# Nanobody mutations against ribosomal protein bL17

The target is the bacterial large ribosomal subunit protein bL17.

Target sequence: MRHLRTGKKLGRTSKHRIAMTRNLVTSLIDEERVRTTLAKAKEVRRHAERIITIGRKGTLHARRLAAAYLMTPASVKKLIETIGPRYKDRPGGYTRILRLPPRPGDAAPMAFLELVDRDDSREKARQERRQKKQEAQGEQKTAS

Starting nanobody, numbered sequentially along the chain: EVQLVESGGGLVQAGGSLRLSCVASGIEVEYYVLAWYRQPPGNERDWVATISPEITFYADSVKGRFTVSRDNAKNTLYLQMNSLEPEDTATYYCWDFRNNIWGQGTLVTVSS

Folding the sequences together gives this model.
């Protein structure tokens, strides 16, 4: 098999793919976990690892490079001030991929791409709000 | 295959100008985050400038004298260097952030 469908560049139009990659890396910095296809997670992982390596340096040049790549000022701030310092003594391997069940409809292989030692406090708060909403709806149904 | 090829280096007198070119293949310079770095003789590689589709940043030492631009039709990144000084003497490299690919470099020598 001489041709590869993933992990290889076609060298033609890549506008959407480049923008998608930058957006996913930005989301990973902001949320510390993203859900996507397995193929996208593998591709995006290397770019995320590189930007975190840059963020560990904490220099003005690192901030400017991050600002040229990441799509929001908030993600640049988080990278330099929070994520970079978290991994300053780690020589790499800041991310992991966790496989998920296939997506309904097209059965695409799915995964989480997440930071190791991530802060999941926002996700837990959202899950608690959803559970409380579901419990309230169930109580209304049984009260009639 | 991604390749970056720099050219346009040479010997120039202080106060002069040069334009460096970085011809890309395997990528589209319009959509990529690209940078210029330079390595003075006997020193570490220094950042010069970065360009993305949205914004351009310059090192303070070259701001106002150097300009980065793209020619999308030729798939080429340029570094216009004006008011050159002897401390600008270095090998200049272009760099592709996404693929971590460097060019071979082009030597710029600024004589006093």
């Amino acid at each position: 098999m001489r041709h590869l469908r993933t992990g290889k560049k076609l060298g033609r139009t890549s506008k959407h793919r480049i923008a998608m990659t930058r957006n996913l890396v930005t989301s990973l910095i902001d949320e510390e976990r993203v859900r996507t296809t397995l193929a996208k997670a593998k591709e995006v992982r290397r770019h995320a690892e590189r930007i975190i390596t840059i963020g560990r340096k904490g220099t003005l040049h690192a901030r400017r490079l991050a600002a040229a790549y990441l799509m929001t000022p908030a993600s640049v701030k988080k990278l330099i001030e929070t994520i970079g310092p978290r991994y300053k003594d780690r020589p790499g391997g800041y991310t992991r991929i966790l496989r998920l069940p296939p997506r309904p409809g097209d059965a695409a292989p799915m995964a989480f791409l997440e930071l190791v030692d991530r802060d999941d406090s926002r996700e837990k708060a959202r899950q608690e709000r959803r559970q409380k909403k579901q419990e309230a709806q169930g109580e209304q149904k049984t009260a009639s | 295959e991604v390749q970056l090829v720099e050219s346009g280096g040479g010997l120039v007198q202080a106060g002069g100008s040069l334009r460096l070119s970085c011809v890309a293949s395997g990528i589209e310079v319009e959509y990529y985050v690209l940078a210029w770095y330079r390595q003075p003789p006997g020193n570490e590689r220094d950042w010069v400038a970065t360009i993305s589709p949205e914004i351009t940043f310059y090192a303070d030492s070259v701001k106002g004298r150097f300009t980065v631009s793209r020619d999308n039709a030729k798939n080429t990144l340029y570094l216009q260097m004006n008011s050159l000084e002897p401390e600008d003497t270095a090998t200049y490299y272009c760099w592709d952030f996404r693929n971590n690919i460097w060019g071979q470099g082009t030597l710029v020598t600024v004589s006093s």

All structures are computer models, and every effect on binding is predicted from them rather than measured.

## T50V + R98S

Problem: How does the nanobody fare with T50V in CDR2 and R98S in CDR3?

Solution: The variant ranks higher and becomes the current lead. V50 rests against target L65, which threonine only grazed. Serine gives up arginine's salt bridge to target E43 and hydrogen bond to T21, but removes a positive charge near target R17 and R46. Better hydrophobic contact or less repulsion could be responsible.

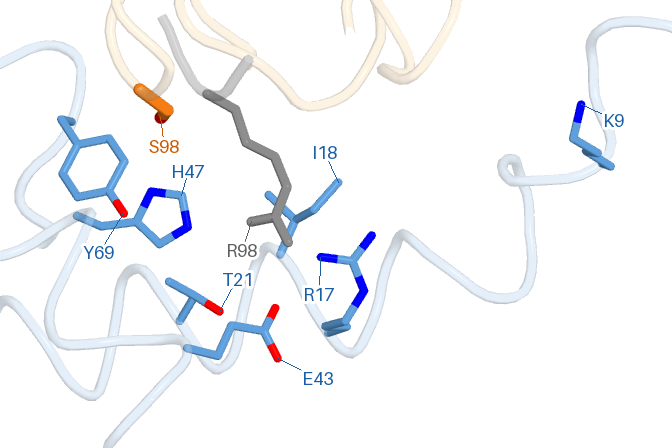
R98S near target R17, T21 and E43, with the old side chain gray, the new one orange and target residues blue. Throughout, dashed lines are the polar contacts of just the one model drawn; a bond that most other predictions lack is treated as absent in the text.

## V50Y

Problem: What happens with tyrosine at position 50?

Solution: The modelled interaction gets stronger, and Y50 is carried forward. The ring keeps valine's contact with target L65 and also reaches R64, while binder W47 and F57 regain contacts lost in the previous step. It probably fills spare room.

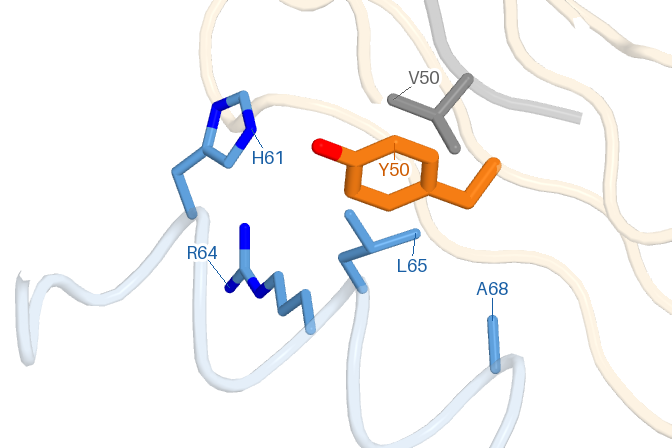
V50Y beside target R64 and L65.

## I27P

Problem: What does proline do at this CDR1 position?

Solution: It is expected to hurt badly, leaving no reliable binding pose. I27 has no stable target contact to lose, so proline may instead distort the loop.

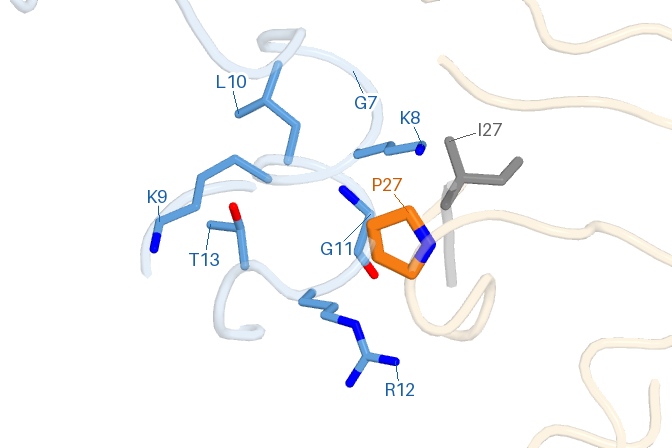
I27P overlaid on the earlier pose, near target residues G7 to T13.

## G26S + I55L + F57W

Problem: How do G26S in CDR1 and I55L + F57W in CDR2 compare with the current lead?

Solution: They rank far lower. Position 26 stays off the target, and L55 still meets target A68. Tryptophan keeps phenylalanine's contact with target R64 but loses A67 and A68. Its bulk may fit poorly, though no mutation is isolated.

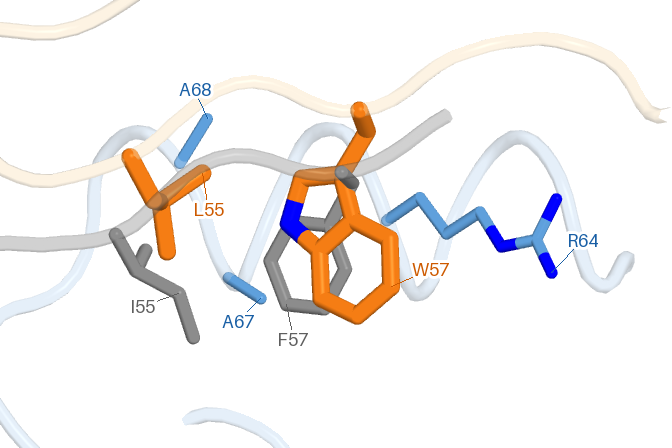
F57W and I55L beside target R64, A67 and A68.

## G26I + N100R

Problem: What follows from pairing G26I with N100R in CDR3?

Solution: The pair is computed to be very unfavorable, with no dependable pose. N100 lies against target R50, where another arginine could be repelled. G26 makes no lasting contact, but isoleucine there might strain CDR1.

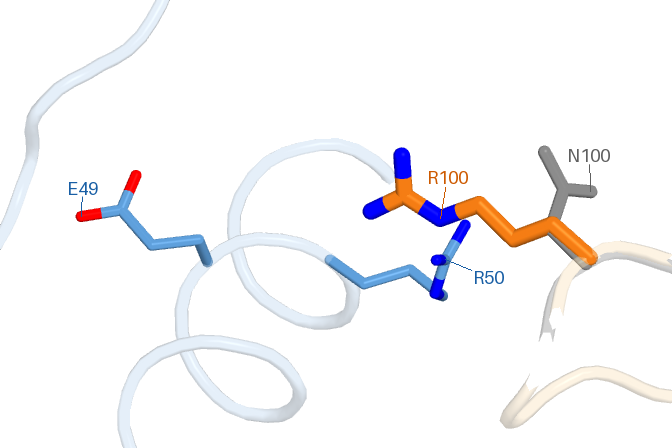
N100R overlaid on the earlier pose, near target E49 and R50.

## S98I

Problem: How does a hydrophobic side chain do at position 98?

Solution: The modelled interaction gets weaker. Isoleucine touches target H47 and Y69, but the backbone hydrogen bonds from binder 98 to target R46 and from binder Y58 to target R64 disappear. The branched side chain may displace the backbone.

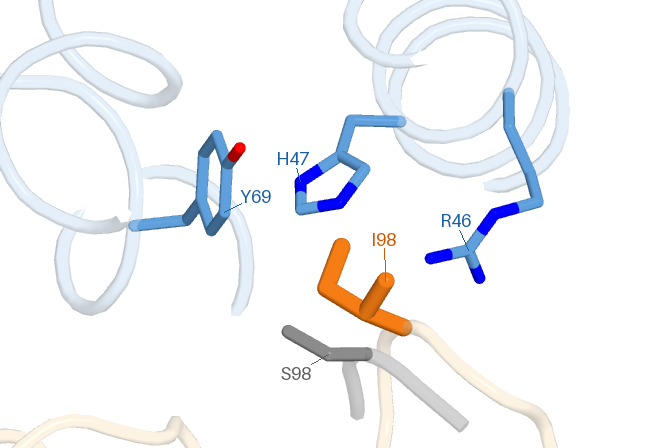
S98I among target R46, H47 and Y69.

## Y50W

Problem: What does a larger ring do at position 50?

Solution: The variant ranks far lower, and its placement becomes uncertain. Tyrosine fits against target R64 and L65, a space that tryptophan probably overfills.

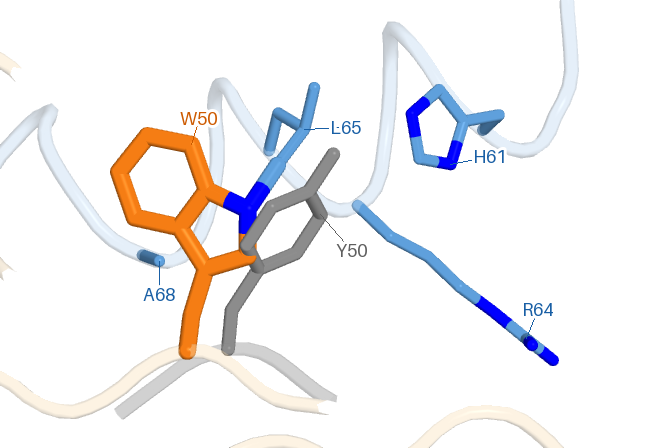
Y50W beside target R64 and L65.

## P53Q + F97Q + N100W

Problem: What comes of P53Q in CDR2 with F97Q + N100W in CDR3?

Solution: They are expected to hurt greatly, and no convincing pose emerges. F97 nestles among target R50, I51, I54, L65 and Y69, a largely hydrophobic pocket that polar glutamine should suit poorly. Changing N100, against target R50, or P53, which only brushes target R22, may also contribute.

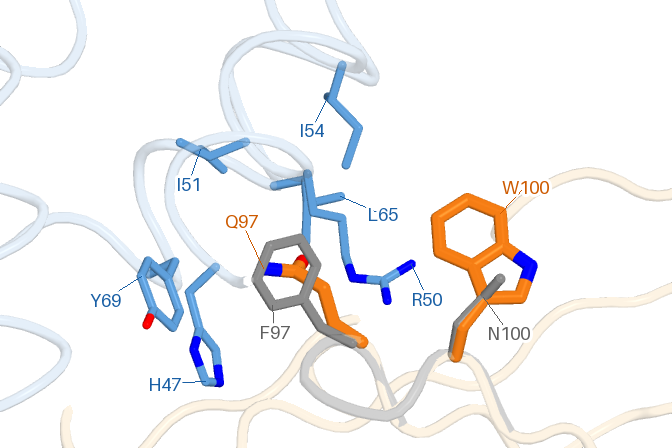
F97Q and N100W overlaid on the earlier pose, near target R50, I51, I54 and Y69.

## G26A

Problem: What does adding a methyl group at position 26 do?

Solution: Predicted binding is about unchanged, and G26 stays. Neither glycine nor alanine holds a steady contact with the target.

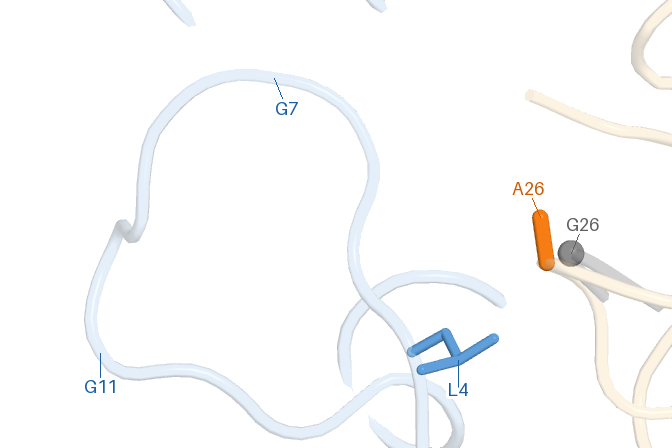
G26A with target L4, G7 and G11.

## Y31P + F97L

Problem: How does Y31P in CDR1 fare together with F97L?

Solution: The variant ranks much lower and cannot be placed reliably. Proline removes the ring lying against target K15 and constrains the loop. Leucine is hydrophobic but may underfill the F97 pocket. Either could be the cause.

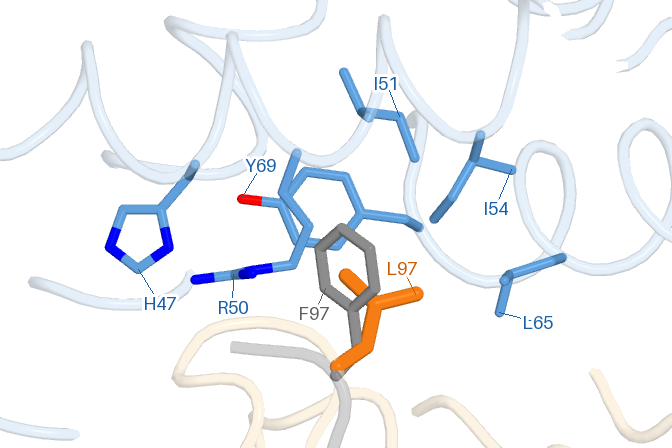
F97L near target R50, I51, I54 and Y69.

## E28K + F97Y

Problem: What results from a CDR1 charge reversal and an added hydroxyl at 97?

Solution: The combination is computed to be highly unfavorable, and the pose is left in doubt. E28 touches target G11, in a basic stretch that may repel lysine. Tyrosine's hydroxyl could also be costly to bury near target I51 and I54.

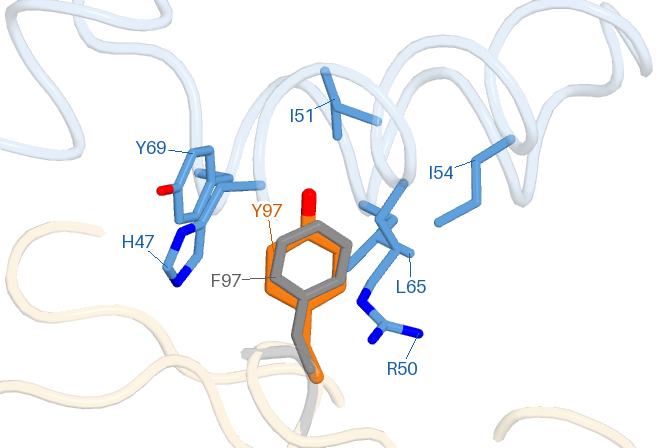
F97Y overlaid on the earlier pose, near target I51, I54 and L65.

## Y31W + Y50L + F97S

Problem: What if three aromatic residues change at once?

Solution: The variant ranks far lower, without a trustworthy pose. Y31 meets target K15, Y50 meets target R64 and L65, and F97 fills the pocket. Serine would leave that pocket mostly empty, a plausible but unseparated cause.

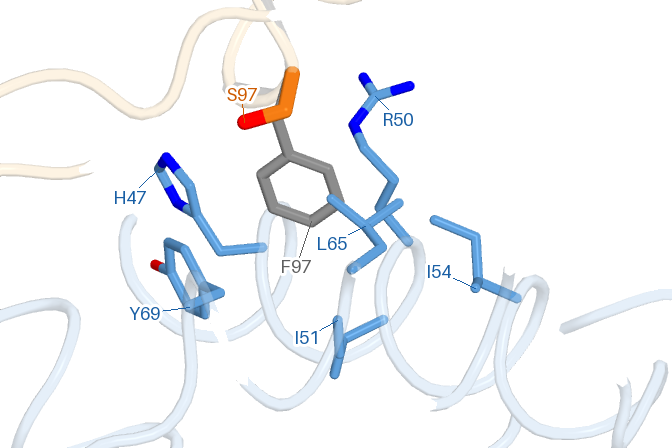
F97S overlaid on the earlier pose, near target R50, I51, I54 and Y69.

## F57E + Y58H

Problem: How do these neighboring CDR2 mutations fare?

Solution: The modelled interaction gets much weaker. Glutamate still touches target R64, without a salt bridge, and loses A67 and A68. H58 preserves the backbone hydrogen bond to target R64, and binder I55 picks up target A67. These modest shifts do not explain so large a drop.

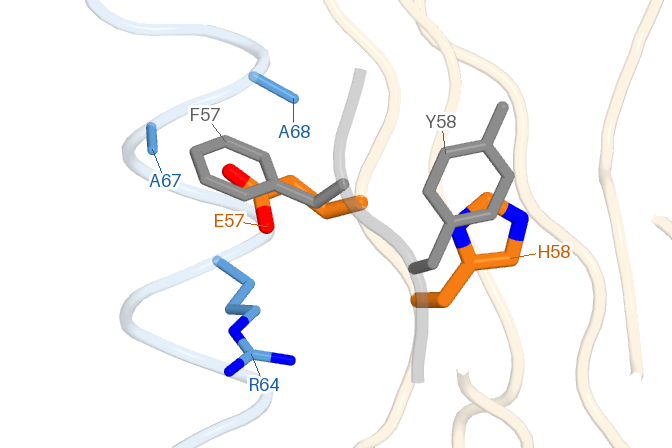
F57E and Y58H beside target R64, A67 and A68.

## Y50V + I55V + F57L

Problem: What happens when three CDR2 side chains shrink together?

Solution: They are expected to help, and this variant becomes the current lead. V50 touches target L65 and A68, V55 keeps A68, and L57 keeps only R64. Binder V33, W47 and W95 gain target R22, L65 and R50, respectively, while binder W95 and F97 leave target L65.

Tyrosine outranked valine at 50 earlier, so the preference seems to depend on the neighbors. Smaller side chains may let the surface settle differently as a group.

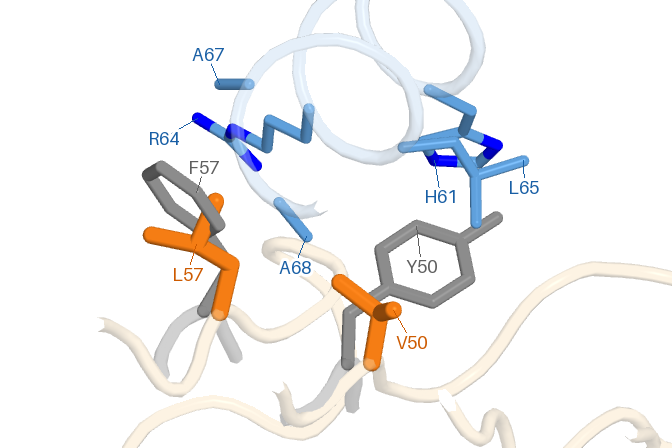
Y50V and F57L beside target R64, L65 and A68.

## F97K

Problem: What does lysine at 97 do on its own?

Solution: It is computed to be strongly unfavorable, and no credible pose remains. F97 now contacts target R50, I51, I54 and Y69. Lysine would put a positive charge among hydrophobic groups and beside an arginine, probably a double penalty.

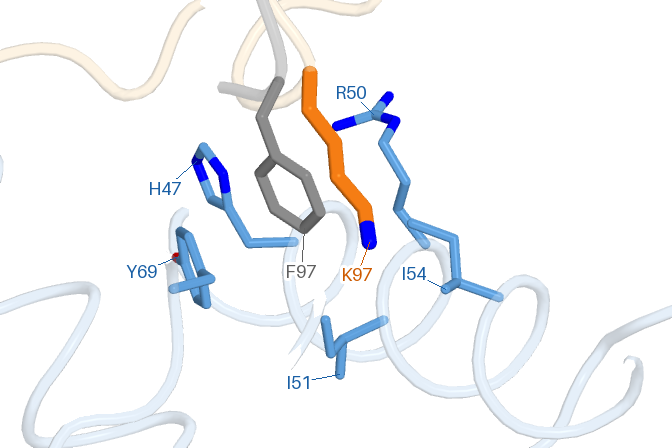
F97K overlaid on the earlier pose, near target R50, I51, I54 and Y69.

## V33E + Y58Q + F97E

Problem: What is the effect of two new acidic residues alongside Y58Q?

Solution: The variant ranks far lower. The nanobody adopts a different pose, with salt bridges from E33 to target K40 and E97 to target R17. V33's contacts with target R22, A68 and Y69 are gone, as are the pocket contacts and position 58's hydrogen bond. The new charge pairs apparently cannot compensate.

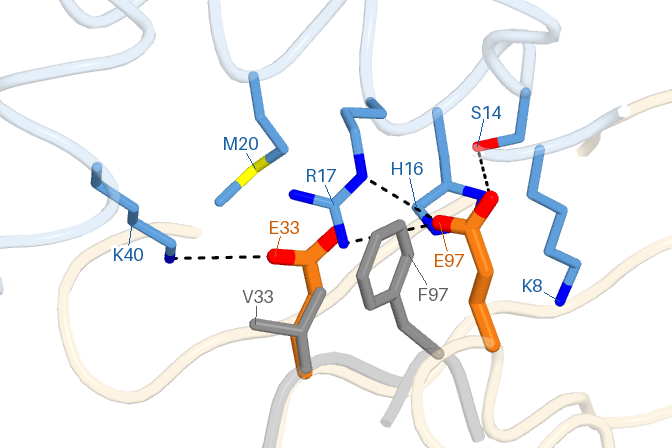
F97E and V33E near target H16, R17 and K40, with the earlier binder overlaid on the new pose.

## L57N

Problem: How does a polar residue of similar size do at 57?

Solution: It ranks about the same, so L57 stays. Asparagine keeps the contact with target R64 and adds a hydrogen bond to its backbone, perhaps just repaying the cost of shedding water.

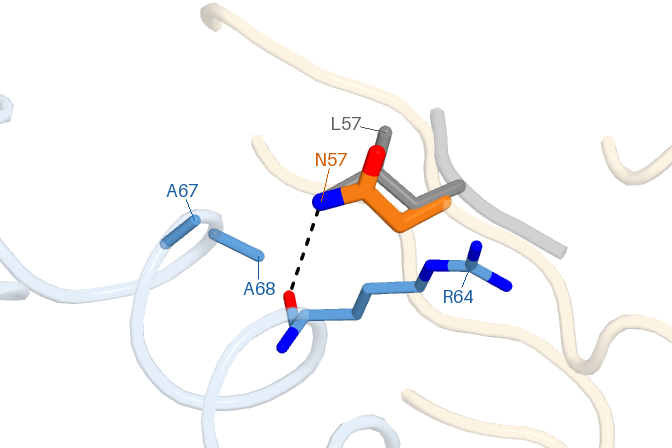
L57N beside target R64, A67 and A68.

## S98T

Problem: What does one extra methyl group do at 98?

Solution: It is expected to hurt. The S98 backbone now hydrogen-bonds to target H47 and R50, and threonine keeps only the H47 bond. As with isoleucine, branching near the backbone may be awkward here.

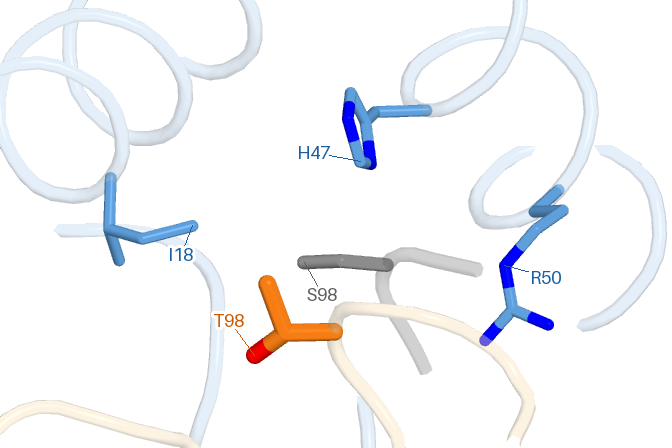
S98T with target I18, H47 and R50.

## The resulting design and what bL17 wants

The best design carries T50V + I55V + F57L + R98S. It ranks far higher than the start, with a confidently predicted interface.

Final sequence: EVQLVESGGGLVQAGGSLRLSCVASGIEVEYYVLAWYRQPPGNERDWVAVISPEVTLYADSVKGRFTVSRDNAKNTLYLQMNSLEPEDTATYYCWDFSNNIWGQGTLVTVSS

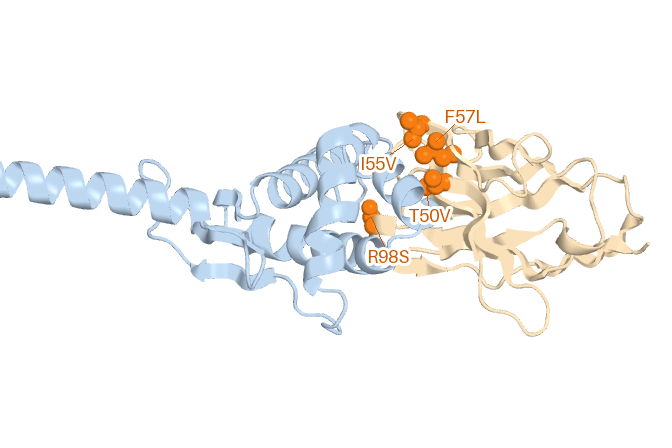
The final complex, with the target pale blue, the binder pale orange and the changed side chains as orange spheres.

The predictions favor phenylalanine at binder 97, against target R50, I51, I54 and Y69. Every variant replacing it ranks far lower, although only lysine is tested alone. At 98 they favor small, unbranched serine, whose backbone bonds to target H47 and R50.

Along target R64, L65 and A68, they favor compact V50, V55 and L57 as a set, with asparagine comparable at 57. Binder V33 and W47 supply further hydrophobic contact. Binder E54 and D60 form salt bridges to target R22 and R64, though neither position is varied.

The predictions argue against proline at 27, tryptophan at 50, isoleucine or threonine at 98, and lysine at 97. More tentatively, they discourage adding positive charge elsewhere against this arginine-rich surface.